# An antibody Fv against a regulator of ribonuclease activity B domain

The target is a regulator of ribonuclease activity B domain-containing protein from Alphaproteobacteria.

Target sequence: MSLFEENAEILKSMKEDGSDLAPLRRVDFSQVFPSRASAESFASAAMKAGFDTAVEEVDRSEDPWDVTASKEMVSSAENVTAAEEKLGALAQASDGRSDGWGFMRV

Starting Fv, numbered sequentially along each chain: VH: QVQLVESGGGVVQPGRSLRLSCAASGFTFWIRRMHWVRQAPGKGLEWVAVISRRGETTYSVDSVKGRFTISRDNSKNTLFLQMNSLRAEDTAVYYCAKGLFVFFYYDAMDVWGQGTTVTVSS VL: QSVLTQPPSVSAAPGQKVTISCSGSSSNIGQYYASWYQQLPGTAPKLLIYDNTRPASGIPDRFSGSKSGTSTTLGITGLQTGDEADYYCGTGKGPPHFYVFGGGTKLTVL

Every structure here is predicted, and every binding outcome is computed from those structures rather than measured.

## VH R53K/R54Y with VL H97S

In the starting design, the first reference, VH Arg53 and Arg54 form salt bridges with target Glu6, the latter also with Glu84. VL His97 only grazes the target. If these mutations are introduced, the target is predicted to find a far looser partner. No reliable pose emerges, possibly because the acidic patch loses its arginines.

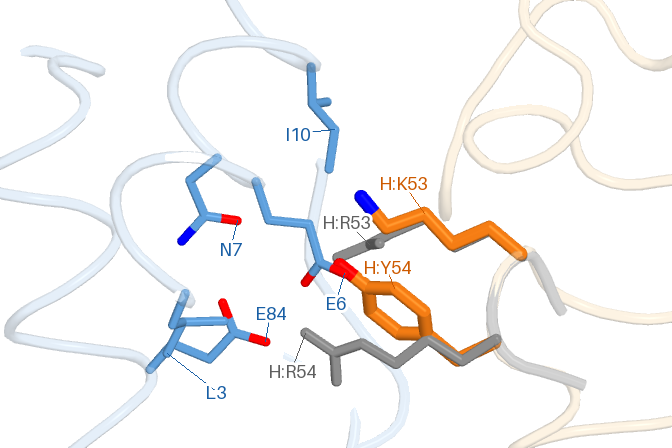
VH R53K/R54Y laid onto the reference pose near target Glu6 and Glu84, with old side chains gray, new ones orange and target residues blue. In every panel, a dashed line is a polar contact in that particular model; the discussion ignores those that don't recur across predictions.

## VH T57A/V102K with VL P95H

VH Thr57 hydrogen-bonds to target Asp99, VH Val102 touches target Met14, and VL Pro95 meets target Glu56. Swap in these mutations and the modelled binder ends up much weaker, with no settled pose. A charge beside nonpolar target Met14 is one plausible cause.

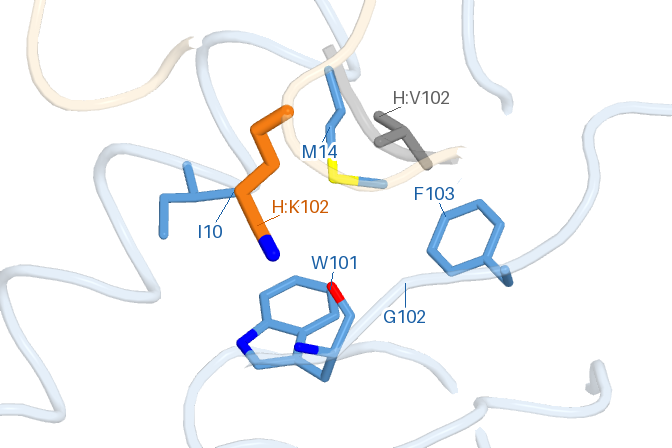
VH V102K laid onto the reference pose near target Ile10, Met14 and Trp101.

## VH V102I/F103I/F104N

Beside VH Val102, VH Phe103 rests against target residues 103–105, and VH Phe104 covers target Asp28, Ser30, Trp101 and Gly102. Versus the reference, this mutant is predicted to bind worse. Both isoleucines find contacts and VH Asn104 hydrogen-bonds to target Ser30, but VH Arg32 loses its bond to target Ser13. The repacked loop may fit less well.

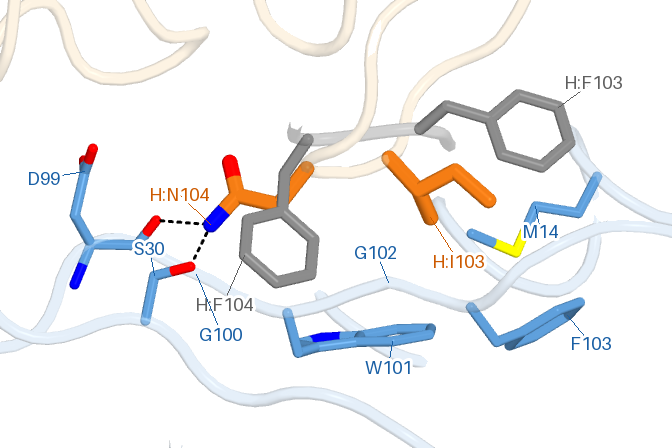
VH F103I/F104N near target Met14, Ser30, Trp101 and Phe103.

## VH R53S/Y105R with VL P95I

VH Arg53 touches target Ile10 as well as Glu6, VH Tyr105 lies against target Asp28, and VL Pro95 against target Glu56. With these mutations built in, the target is expected to find a far looser partner. The pose is uncertain, and the repeated removal of VH Arg53 makes that loss a suspect.

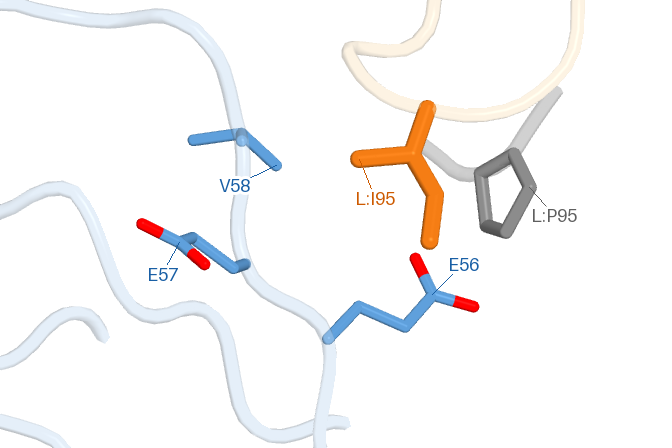
VL P95I near target Glu56 and Val58.

## VH W30S/F103A with VL Y50E

VH Trp30 covers target Met1, Glu6 and Glu9, VH Phe103 meets target residues 103–105, and VL Tyr50 brushes target Arg105. Swap out these rings and predicted binding stays about level with the reference. In a shifted pose, VH Ala103 bonds backbone to backbone with target Phe103, and VH Glu56 gains a salt bridge to target Arg97, perhaps offsetting the lost packing.

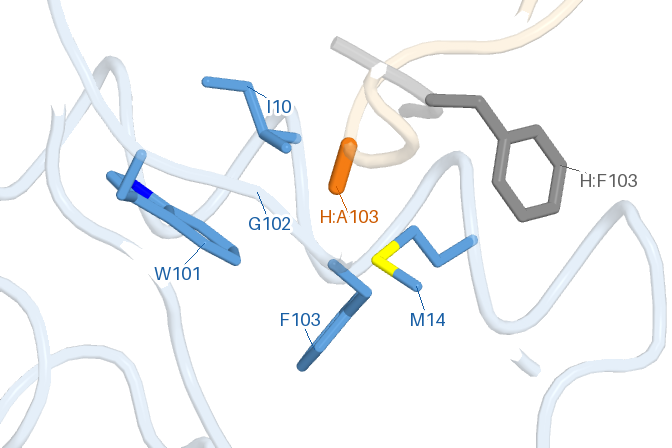
VH F103A near target Met14, Trp101 and Phe103, with the reference laid onto the new pose.

## VH F104N/Y105L with VL P96W

VH Phe104 and Tyr105 both touch target Asp28, while VL Pro96 touches target Val58. Versus the reference, the mutant is computed to bind about equally well and is not kept. Neither new VH residue holds a steady contact, but VL Trp96 lies against target Glu56 and Thr68. Either its broad ring compensates or the old rings contribute little.

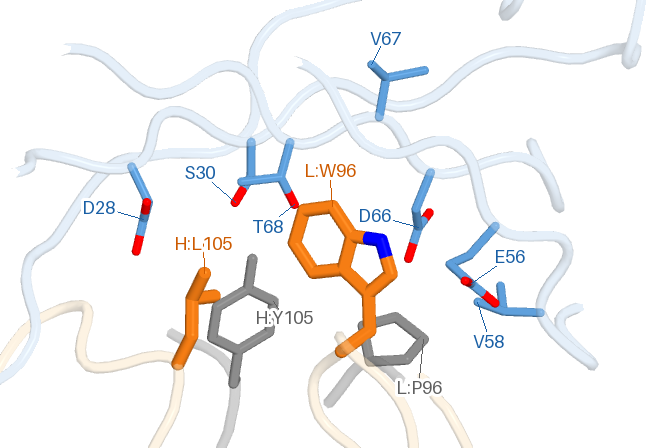
VL P96W and VH Y105L near target Asp28, Glu56 and Thr68.

## VH E56D/F101K with VL Y50W

VH Glu56 makes a backbone hydrogen bond to target Arg97, VH Phe101 sits on target Ile10 and Met14, and VL Tyr50 skims target Arg105. If these mutations are made, the predicted partnership is far looser, without a dependable pose. Lysine may suit that hydrophobic helix face poorly, since burying a charge is costly.

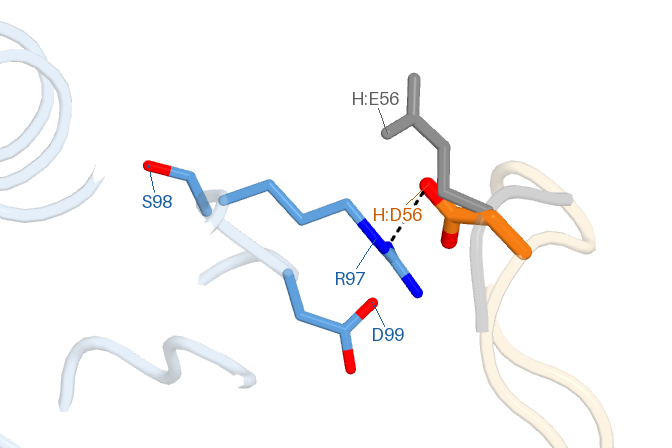
VH E56D near target Arg97, Ser98 and Asp99.

## VH R53P/V102L with VL Y50L

VH Arg53 and Val102 meet the target helix bearing Glu6, Ile10 and Met14, while VL Tyr50 is peripheral. Swap in this set and the binder is predicted to end up far weaker. It cannot be placed reliably. Proline both removes the arginine and restricts the backbone, which could disturb CDR-H2.

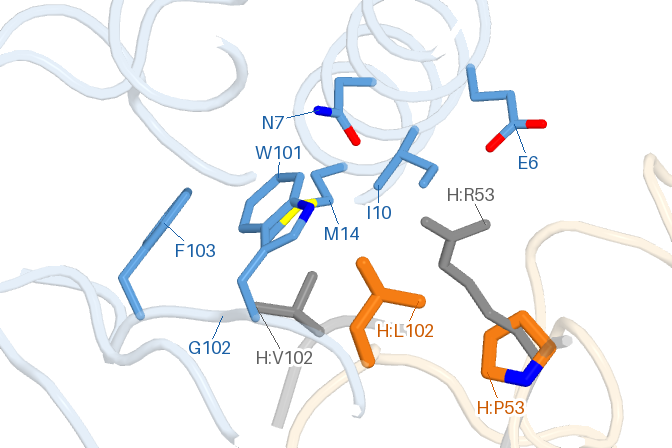
VH R53P/V102L near target Glu6, Ile10 and Met14.

## VH W30K with VL Y33I/P96I

VH Trp30 lies at the target's N-terminal end, VL Tyr33 contacts target Met104 and the Arg105 backbone, and VL Pro96 meets target Val58. Versus the reference, predicted binding is about equal, and the mutant is set aside. The new residues make marginal contact at most, while VH Tyr105 gains target Met104. The original contacts appear dispensable.

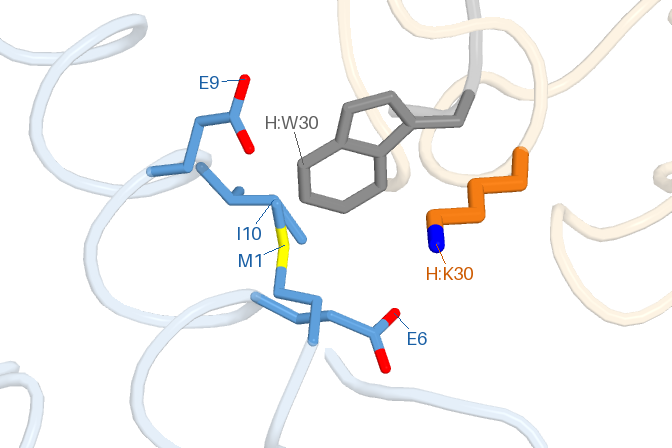
VH W30K near target Met1, Glu6 and Glu9.

## VH S52L/Y59W/F104L

VH Ser52 and Tyr59 hydrogen-bond to target Asp99, and VH Phe104 lies on the target's strands. If these mutations are engineered in, the target is expected to find a looser partner. All the replacements make only glancing contact. Losing hydroxyl donors beside a carboxylate is a likely cost.

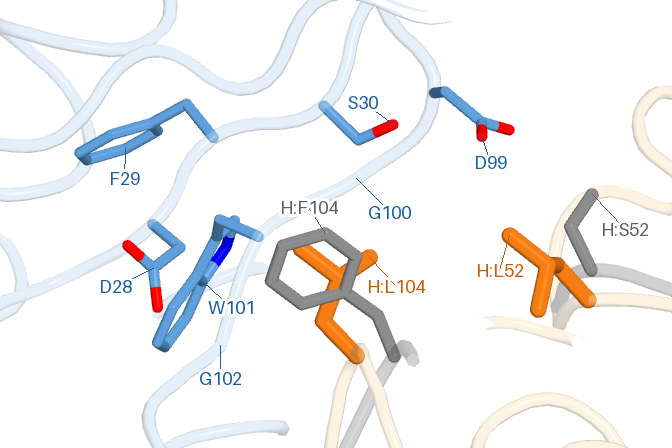
VH S52L/F104L near target Asp28, Asp99 and Gly102.

## VH I31L/F104W with VL H97Q

VH Ile31 touches target Ile10 and Ser13, VH Phe104 adjoins target Trp101, and VL His97 grazes target Ser30, Asp66 and Asp99. Swap in these mutations and computed binding ends up much weaker. Tryptophan may be too bulky here, but without a trustworthy pose, contacts cannot explain the result.

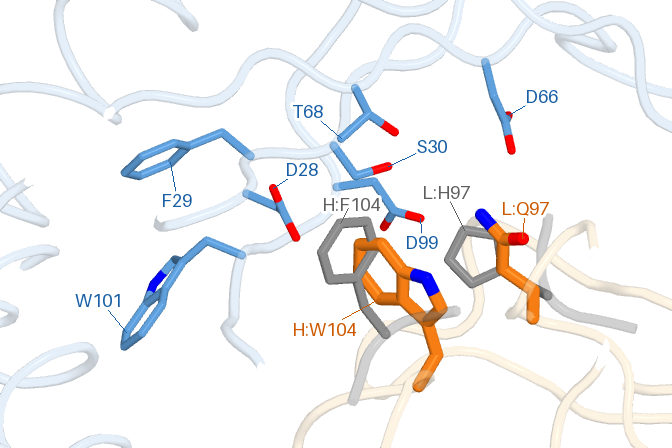
VH F104W and VL H97Q near target Asp28, Ser30, Asp66 and Trp101.

## VH T57E/Y59W/F104Q

VH Thr57 and Tyr59 hydrogen-bond to target Asp99, while VH Phe104 covers the nearby strands. Versus the reference, this mutant binds worse in the prediction. VH Glu57 gains a salt bridge to target Arg60 but sits close to target Asp66 and Asp99, and VH Trp59 scarcely reaches the surface. Repulsion and lost hydrogen bonds probably outweigh the gain.

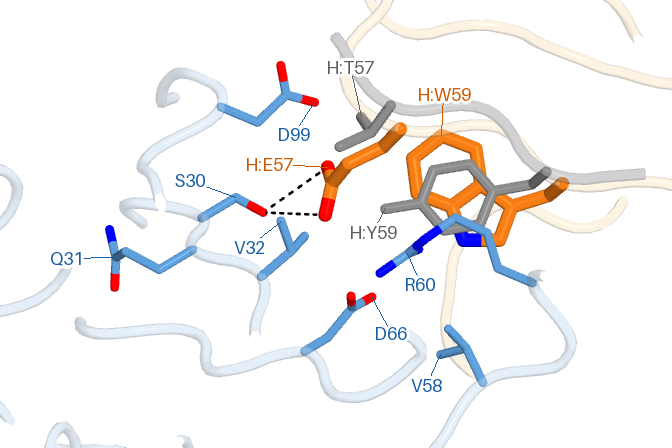
VH T57E/Y59W near target Arg60, Asp66 and Asp99.

## VH Y59G with VL Y33W/D51S

VH Tyr59 contacts target Arg60 and Asp99. VL Tyr33 and Asp51 hold target Arg105 by its backbone and its charge, respectively. With these mutations in place, the target is predicted to find a far looser partner. No clear pose results, perhaps because separate polar anchors are lost together.

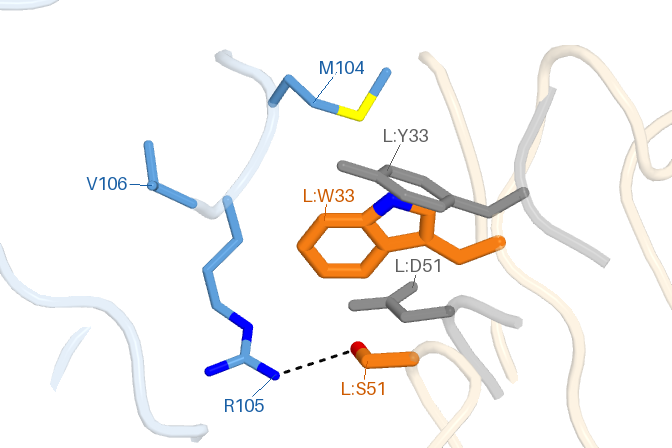
VL Y33W/D51S near target Met104, Arg105 and Val106.

## VH E56L/F104L/Y106D

The reference is still the starting design. Its VH Glu56 bonds through the backbone to target Arg97, VH Phe104 covers the strands, and VH Tyr106 brushes target Met104. Swap in these mutations and the binder is predicted to end up far stronger, becoming the new reference.

The pose shifts. VH Leu56 nestles against target Val32, Arg97 and Asp99, and both it and VH Thr57 make backbone hydrogen bonds to that aspartate. VH Arg53 trades its salt bridge with target Glu6 for a bond to the target Trp101 backbone. VH Leu104 keeps much of the old packing, and VH Asp106 just reaches target Arg105. Replacing a negative charge with a nonpolar side chain near target Asp99 may let CDR-H2 settle closer, although no mutation is tested alone.

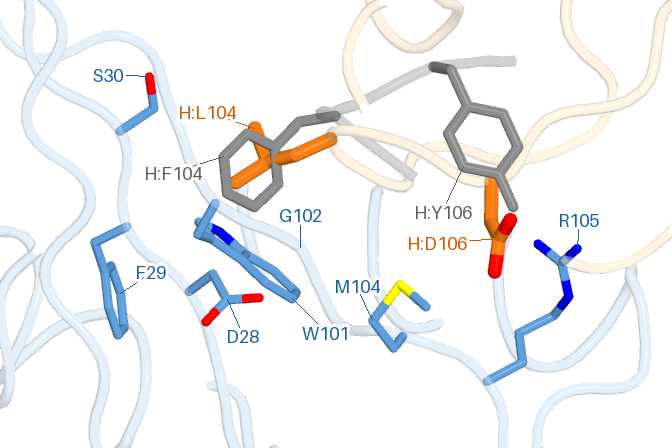
VH F104L/Y106D near target Asp28, Trp101, Met104 and Arg105.

## VH T57G/F103Y/D107S

In the new reference, VH Thr57 bonds to target Asp99 through side chain and backbone, VH Phe103 touches target Met14, Phe103 and Arg105, and VH Asp107 has no steady contact. Versus this reference, the mutant is predicted to bind better and is carried forward.

VH Tyr103 preserves the ring's packing and adds a hydrogen bond to target Ser19. VH Gly57 keeps the backbone bond, while VH Ser107 finds no lasting partner. The tyrosine hydroxyl may help, as may shedding a negative charge against an acidic target.

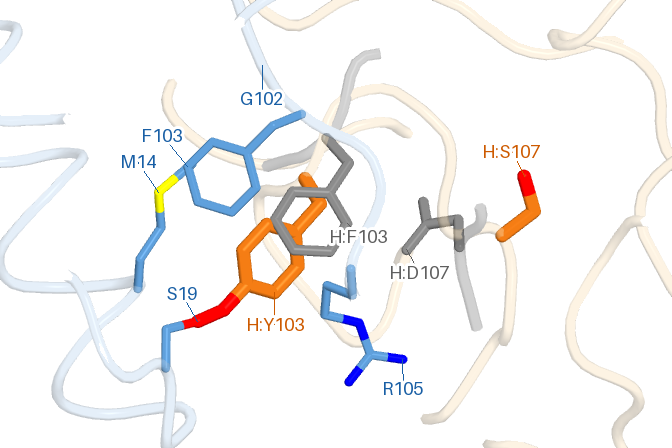
VH F103Y/D107S with target Met14, Ser19, Phe103 and Arg105.

## What this target wants from a binder

The best design carries VH E56L/T57G/F103Y/F104L/Y106D/D107S and is predicted to bind far better than the start, with a confidently modelled interface.

Final sequence: VH: QVQLVESGGGVVQPGRSLRLSCAASGFTFWIRRMHWVRQAPGKGLEWVAVISRRGLGTYSVDSVKGRFTISRDNSKNTLFLQMNSLRAEDTAVYYCAKGLFVYLYDSAMDVWGQGTTVTVSS VL: QSVLTQPPSVSAAPGQKVTISCSGSSSNIGQYYASWYQQLPGTAPKLLIYDNTRPASGIPDRFSGSKSGTSTTLGITGLQTGDEADYYCGTGKGPPHFYVFGGGTKLTVL

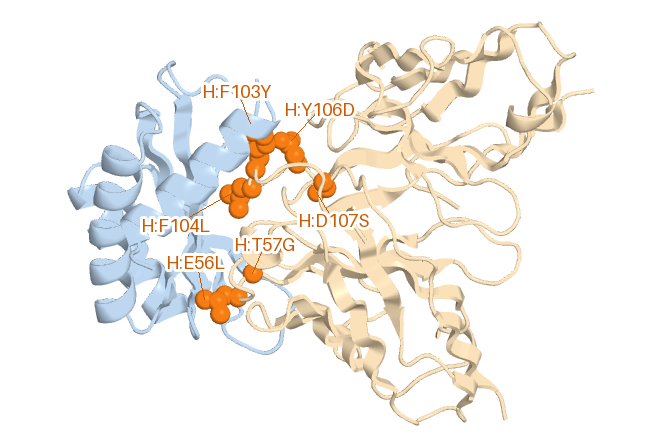
The final complex, with the target pale blue, the binder pale orange and side chains that differ from the start as orange spheres.

Because the mutations come in groups, preferences at single positions are inferences. Around target Asp99, the predictions favor a closely fitting CDR-H2: a small hydroxyl at VH 52, leucine at VH 56 and a small, uncharged residue at VH 57. They also favor keeping VH Arg53 and Tyr59, which finally bond to the target Trp101 backbone and target Asp66, respectively, and VH Arg54 against target Glu6 and Glu84.

Along the target's Ile10–Met14 helix face, they favor nonpolar VH Ile31 and Val102, with VH Tyr103 reaching on to target Ser19. Target Arg105 takes acidic partners, VH Asp106 and VL Asp51. VH 30 and VL 96 appear tolerant, and VH 104 need not be aromatic.

The predictions disfavor combinations that put lysine at VH 101 or 102, glutamate at VH 57 or tryptophan at VH 104, and every one tried that replaces VH Arg53, Tyr59 or Val102, or VL Pro95.